Nanobody replacements against the chemotaxis protein CheD

The target is the chemotaxis protein CheD from Vogesella, or possibly one domain of it. Its sequence is: MRRWVGIGEIQAGQRGDVLAAVLGSCVSTILWHAPSGKALMNHVLLPQRLVKRNDDEPGRYADESWQMMQRLLAREGMPLQECTCYVVGGGYGFEQGPQDVGGRNVAQVMALLQQARVQVDSCDVGGNWYRTVQFNLADGTLRIRRHKTARPRKPELARRQQGA

The starting binder is a 118-residue nanobody: QVQLVESGGGLVQAGGSLRLSCAASRSDVRIYGMGWYRQAPGKQRELVADIMNNDSISYADSVKGRFTIARDNAKNTAYLQMNSLKPEDTAVYYCNAAVWDDKFLNLWGQGTQVTVSS

Computed backbone of the complex, before any changes:
């Protein structure tokens, strides 16, 4: 079954599933546990919560989503050290510095994984595009397509940034 | 600041029952998940049961059909009903909760000894 992973969601998949997302500046971490045929995939919007609101889903923020993913690993019987880890997204990188939401998301996700001593087996991050990603649990195959974002047409025309 | 308050546990004969409770010390926090892990001497801590804020429940295979987890959202409390206890259920049981209280917290209780004698 194809299961779409929306912004702020964390989806668990099993054999027969395809986990999919569309990623602009958002980042997905995929944890694949081949012995059980299970995977987890998130879809983070921002590195951390900007405003202390208790009504936002924790999965929207890289730091909180990572804690929720670890809880879900335990529920699914997926020891973290036995998982293959992929990181995808964080695009739309026309800008650098604090306004580079995609780059900031990637940096935070990578820092959290490093703190947890997780080796990232493959990543496809950054760049001036958005991505469609599909993870097929039948064989553990990751498919990524990159799509160009529109460049500013002329210096006098500014374009609004949009995150995925 | 916010803490988990555990109760229940003790010594019971095989086939008996116990009920564990775990409550957040304040009612004004948001609970995203609560559950129990257990650790027997010389073994790694393992998940026993977990309940999420969307009422999704997970059990370890070794306790399915014997243990039941439930929550009372008004009191930010979870309960673990443990029936048909076996000596292999002997362990320290730790409550764990994912909580929002001005920041995201992963809280652990102090642990409650459960001993099942044959």
């Amino acid at each position: 079954m194809r299961r779409w992973v929306g912004i702020g969601e964390i989806q668990a998949g099993q054999r027969g599933d395809v986990l999919a997302a569309v990623l602009g500046s958002c980042v997905s971490t995929i944890l694949w546990h081949a012995p059980s045929g299970k995977a987890l995939m998130n879809h983070v919007l921002l590195p951390q919560r900007l405003v202390k609101r208790n009504d936002d889903e924790p999965g929207r923020y890289a730091d909180e989503s990572w804690q929720m993913m670890q809880r879900l690993l335990a529920r699914e019987g997926m020891p973290l050290q036995e998982c293959t880890c992929y990181v995808v997204g964080g695009g739309y990188g026309f800008e650098q510095g604090p306004q580079d939401v995609g780059g900031r998301n990637v940096a935070q996700v990578m820092a959290l994984l490093q703190q947890a001593r997780v080796q990232v087996d493959s990543c496809d991050v950054g760049g001036n595009w958005y991505r469609t990603v599909q993870f097929n649990l039948a064989d553990g195959t990751l498919r990524i397509r990159r799509h160009k974002t529109a460049r500013p047409r002329k210096p006098e025309l500014a374009r609004r940034q949009q995150g995925a | 600041q916010v803490q988990l308050v555990e109760s229940g546990g003790g010594l019971v004969q095989a086939g008996g029952s116990l009920r564990l409770s775990c409550a957040a010390s304040r009612s004004d926090v948001r609970i995203y998940g609560m559950g129990w892990y257990r650790q027997a001497p010389g073994k790694q801590r393992e998940l026993v049961a977990d309940i999420m804020n969307n009422d999704s429940i997970s059990y370890a295979d070794s306790v399915k059909g014997r243990f039941t987890i439930a929550r009372d959202n008004a009191k930010n409390t979870a309960y673990l009903q443990m029936n048909s206890l076996k000596p292999e259920d002997t362990a320290v049981y730790y409550c764990n909760a994912a909580v929002w209280d001005d920041k995201f917290l992963n809280l652990w209780g102090q642990g409650t000894q459960v001993t099942v004698s044959s």

Both chains are numbered sequentially, without an antibody numbering scheme. The site on CheD combines helical residues (P58, E64, Q67, M68, R71, L72, A74, R75) with loop residues (R49, K52, R53, N54, D56). All structures and binding effects here are inferred by computation, not observed. Each candidate is made from the current lead and compared with it.

The first candidate, Y32R in CDR1, is a far poorer predicted binder than the starting design. The binder's Y32 hydrogen-bonds to the backbone of target D56 and rests against P58 and M68. With arginine, no reliable complex is modelled. A flexible, charged chain is probably a bad substitute for a ring on this nonpolar patch.

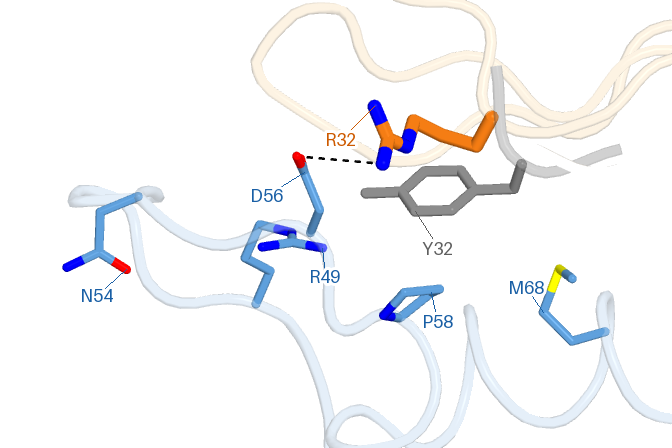
Y32R is shown near target D56, P58 and M68, with the old side chain gray, the new one orange and target residues blue. Dashes in these pictures mark polar contacts in a single prediction; a bond that most other predictions lack is treated as absent in the text.

Y32F also lowers computed binding, though less severely. Phenylalanine keeps the ring but lacks the hydroxyl, the likely partner of the D56 backbone. Its placement is uncertain, but the result suggests that the ring alone is not enough.

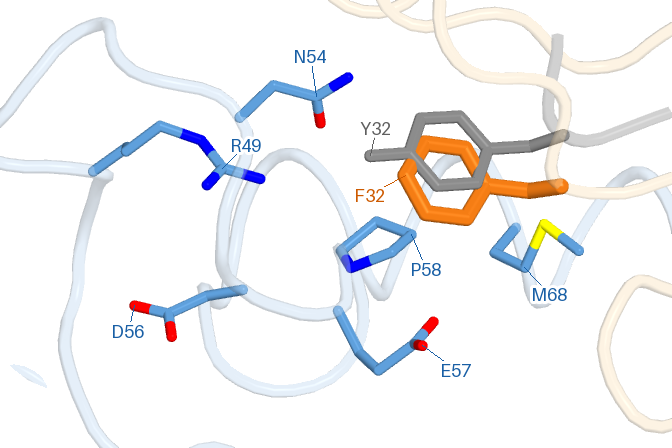
Y32F is shown with target N54, D56, P58 and M68.

In CDR3, F104Q is predicted to be strongly deleterious. The binder's F104 lies across target P58, E64, Q67 and M68, and the glutamine variant has no dependable binding mode. A polar amide presumably cannot replace the ring's broad nonpolar face.

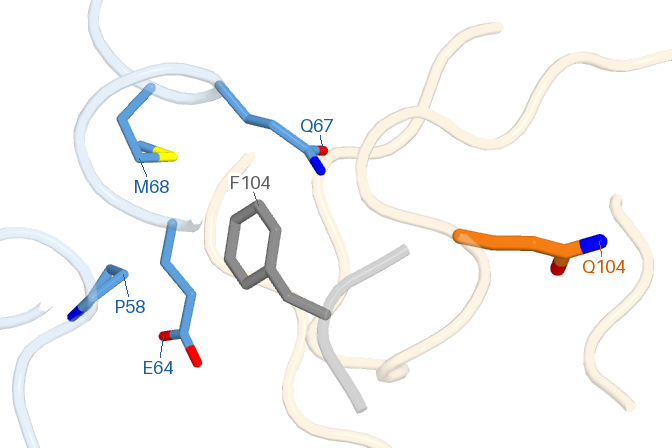
F104Q is overlaid on the earlier pose, beside target P58, E64, Q67 and M68.

With Y32M, computed binding goes down sharply and the complex is again uncertain. Methionine is hydrophobic, but offers neither a flat ring for target P58 and M68 nor a hydroxyl for D56.

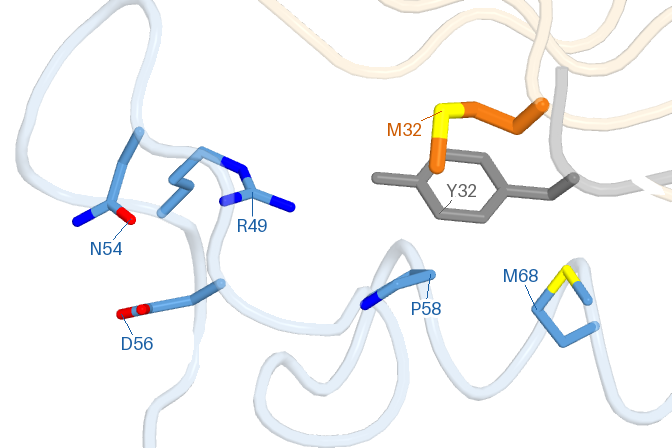
Y32M is shown with target D56, P58 and M68.

R30T and A97L together are expected to reduce affinity greatly. The binder's R30 hydrogen-bonds to the backbone of target N54, while A97 only grazes target R71. Threonine may be too short for that bond, or leucine too bulky, but the variant cannot be placed reliably and the effects cannot be separated.

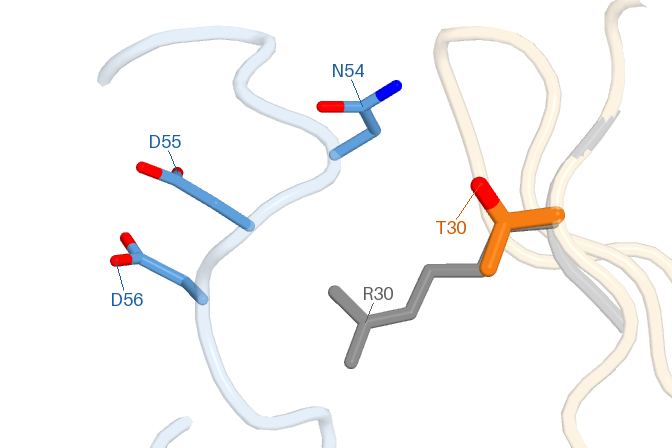
R30T is overlaid on the earlier pose, near target N54, D55 and D56.

S58V, in CDR2, gives a better predicted binder and becomes the current lead. Both serine and valine sit against target R75, and a nonpolar side chain may better suit the hydrocarbon stretch of that arginine. The gain comes even though the binder's Y32 loses contact with M68.

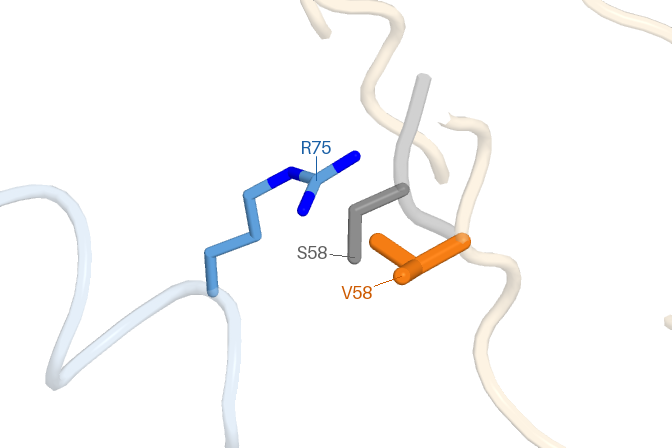
S58V is shown beside target R75.

Computed binding falls steeply with N106A, in CDR3, and no trustworthy pose emerges. The asparagine makes only marginal contact with target R71, so contacts do not explain the loss. It might help shape the loop.

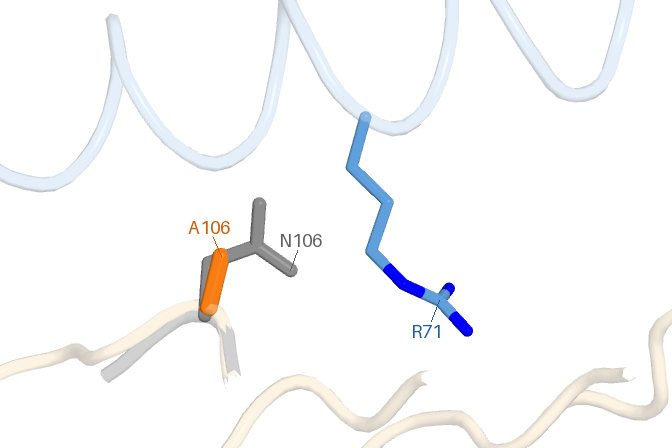
N106A is overlaid on the earlier pose, near target R71.

W100R is predicted to be neutral and is not kept. In the current lead, the CDR3 tryptophan leans on target R49, N54 and P58. Arginine still touches R49 and adds a hydrogen bond to the K52 backbone, but brings its positive charge close to that of R49. Gain and cost may cancel.

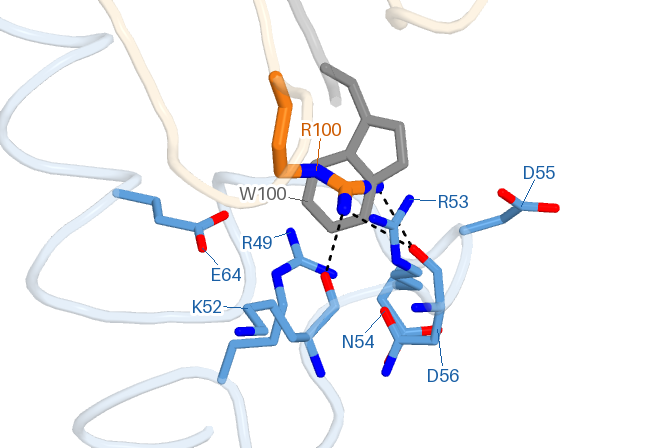
W100R is shown among target R49, K52, R53 and N54.

The pair N96D and D102E makes a poorer predicted binder. At binder position 96, a hydrogen bond to target R71 becomes a salt bridge. At 102, contact with target K52 becomes slight, while the binder's W100 gains contact with K52 and E64. Neither replacement can be blamed alone, but an added salt bridge does not guarantee a predicted gain.

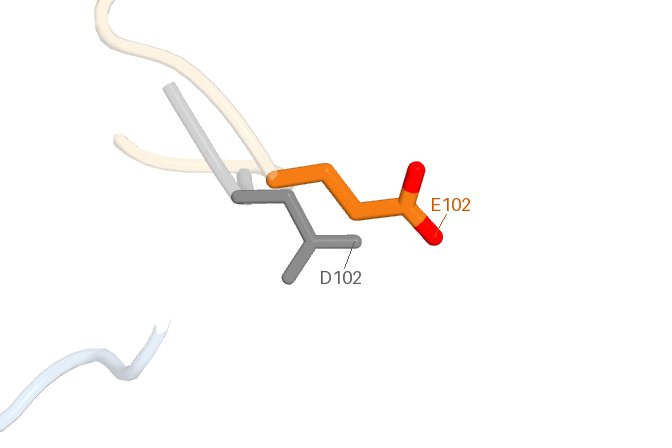
D102E is shown with the old binder laid onto the new pose and no target residue close enough to draw.

A98N is expected to enhance affinity and is carried forward with V58. The CDR3 alanine simply abuts target R71, whereas asparagine hydrogen-bonds to Q67 and R71 and touches M68. An amide can both donate and accept hydrogen bonds, which plausibly suits this polar stretch of helix. Elsewhere, the binder's R30 switches its salt bridge from target E57 to D56, Y32 settles against D56, and Y37 loses contact with A74.

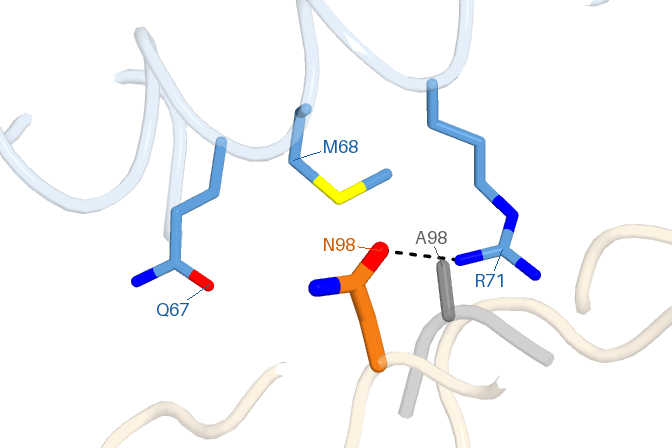
A98N is shown with target Q67, M68 and R71.

For G33Y, in CDR1, the predicted effect is strongly deleterious. Glycine scarcely reaches target R71, while tyrosine presses against it. The binder gains other contacts, including a salt bridge from D102 to target K52, but R30 and Y32 lose packing with D56, and the R30 salt bridge goes too. A side chain here may push CDR1 out of position.

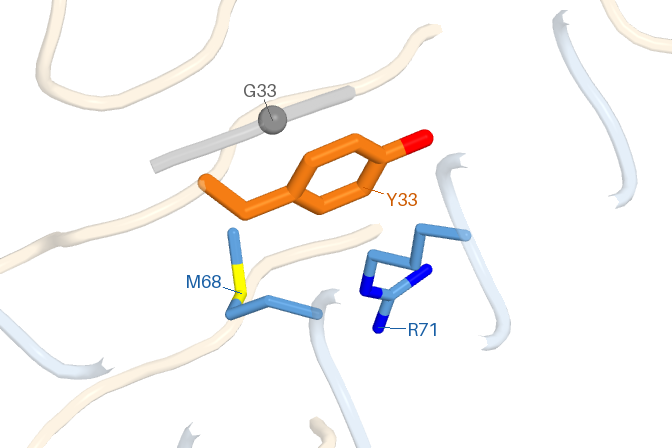
G33Y is shown beside target M68 and R71.

N96W is a much poorer predicted binder, with no convincing pose. The binder's N96 hydrogen-bonds to target R71. Tryptophan lacks the amide oxygen that can accept such a bond and is probably too large for the space.

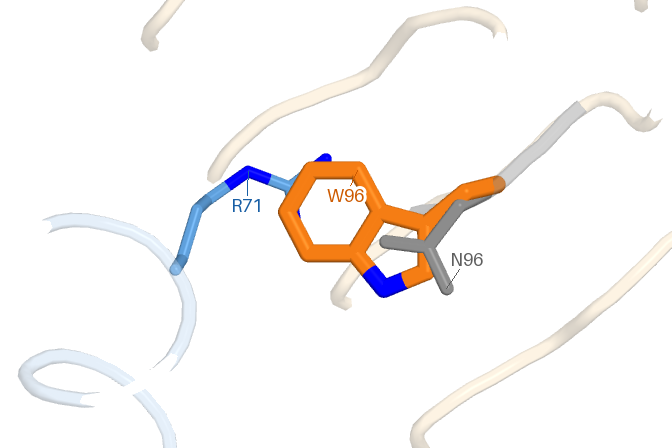
N96W is overlaid on the earlier pose, beside target R71.

G33T sends computed binding far down. The nanobody adopts a different pose, with threonine brushing target C123, outside the site, instead of lying near R71. Together with G33Y, this suggests that the position has little room for a side chain or needs glycine's backbone flexibility.

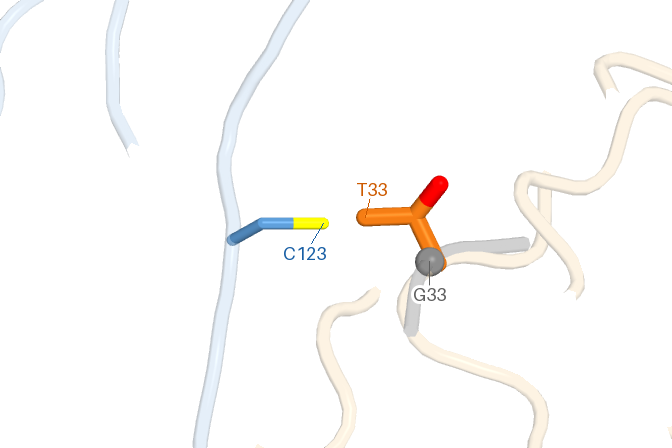
G33T is shown near target C123, with the old binder laid onto the new pose.

Y32S is expected to reduce affinity substantially and leaves the pose unresolved. In the current lead, tyrosine hydrogen-bonds to target D56 and lies against D56 and P58. Serine has a hydroxyl but lacks the reach and surface of the ring. The replacements at 32 suggest that ring and hydroxyl are needed together.

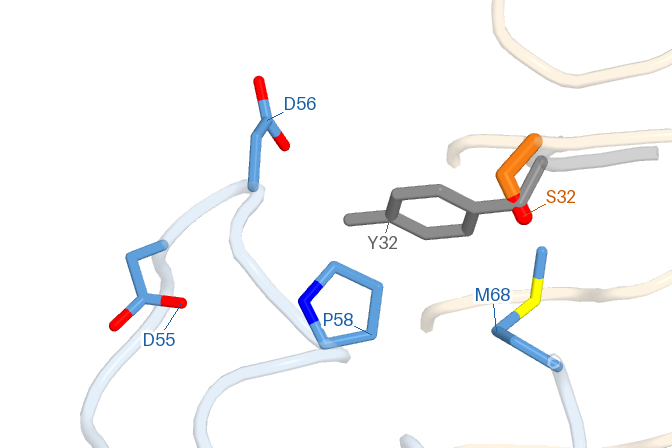
Y32S is overlaid on the earlier pose, near target D56, P58 and M68.

Computed binding goes up with V58A, which becomes the current lead. Alanine keeps valine's contact with target R75, and the binder's W100 loses a hydrogen bond to N54. These contacts do not account for the gain, although a small nonpolar group appears sufficient here.

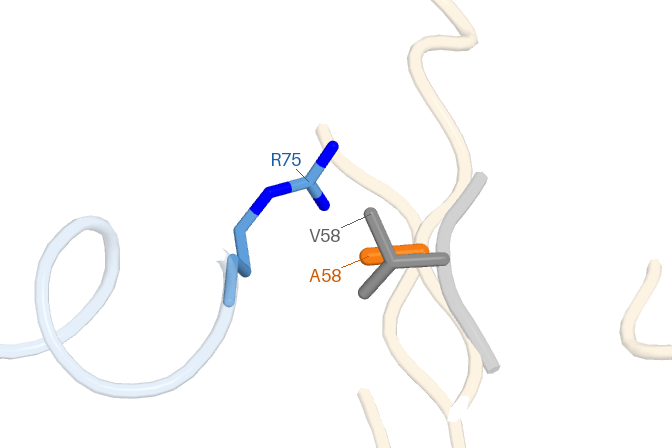
V58A is shown beside target R75.

D101V leaves predicted binding essentially unchanged and is not kept. Neither side chain at this CDR3 position makes steady contact with the target. A hydrogen bond appears between the backbone of binder N106 and target Q67, without a net benefit.

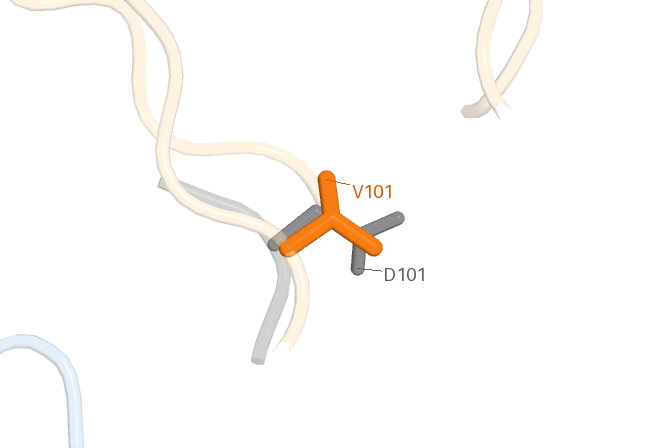
D101V is shown with no target residue close enough to draw.

A58V combined with K103E is predicted to be beneficial, and both are kept. Valine, like alanine, rests on target R75, and neither lysine nor glutamate at 103 touches the target steadily. The binder gains hydrogen bonds from Y32 to target N54 and from the N106 backbone to Q67. This candidate differs from the earlier V58/N98 lead only by K103E, which points to that replacement as the source of the gain. A negative charge may suit a site rich in arginine and lysine even without direct contact.

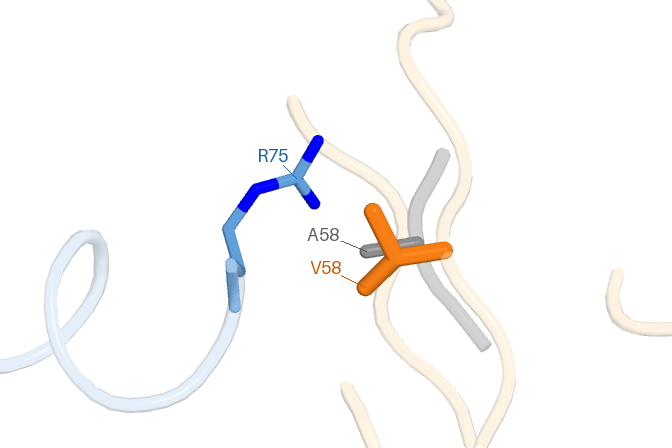
A58V is shown beside target R75.

V58I yields a poorer predicted binder. Isoleucine still meets target R75, but binder R30 loses its salt bridge to D56, and Y32 its hydrogen bonds to N54 and D56. The extra bulk may shift the nanobody enough to loosen CDR1.

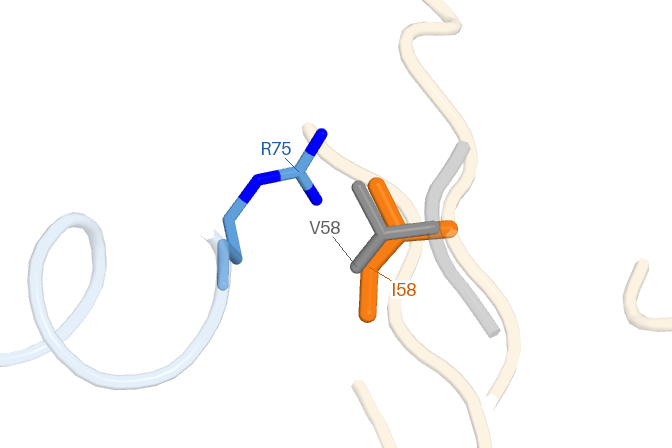
V58I is shown beside target R75.

The best design overall carries S58V, A98N and K103E. It is a far better predicted binder than the starting design, and its interface is modelled with confidence. Its sequence is: QVQLVESGGGLVQAGGSLRLSCAASRSDVRIYGMGWYRQAPGKQRELVADIMNNDSIVYADSVKGRFTIARDNAKNTAYLQMNSLKPEDTAVYYCNANVWDDEFLNLWGQGTQVTVSS

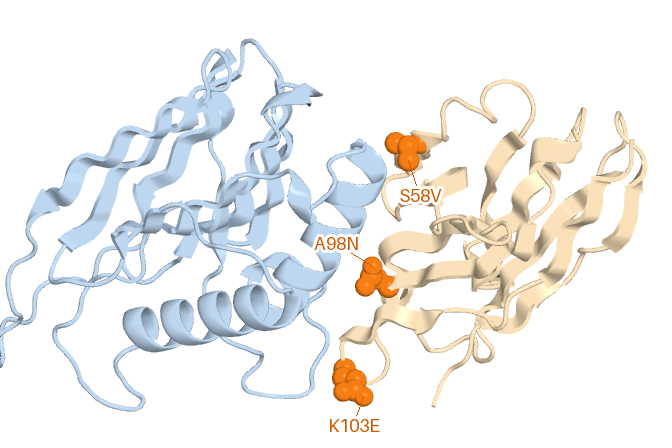
The final complex is shown with the target pale blue, the binder pale orange and the side chains that differ from the start as orange spheres.

Against CheD, the predictions favor polar partners for the helical residues Q67, R71 and R75. Binder N96 and N98 hydrogen-bond to R71, and N98 also reaches Q67. Binder D50 forms salt bridges with R71 and R75, and S56 hydrogen-bonds to R75, although neither is varied here. Position 58, against R75, does best with a small nonpolar residue, alanine or valine.

The predictions also favor aromatic rings around target P58: tyrosine at binder position 32, with its hydroxyl available to N54 and D56, and phenylalanine at 104, extending over E64, Q67 and M68. Binder R30 pairs with target D56. Position 100, facing the basic loop, accepts tryptophan or arginine, and glutamate appears preferable to lysine at 103.

The changes to avoid, by these predictions, are replacing Y32, making F104 polar, adding a side chain at G33, placing a bulky residue at 96, enlarging 58 beyond valine, and trimming N106 to alanine.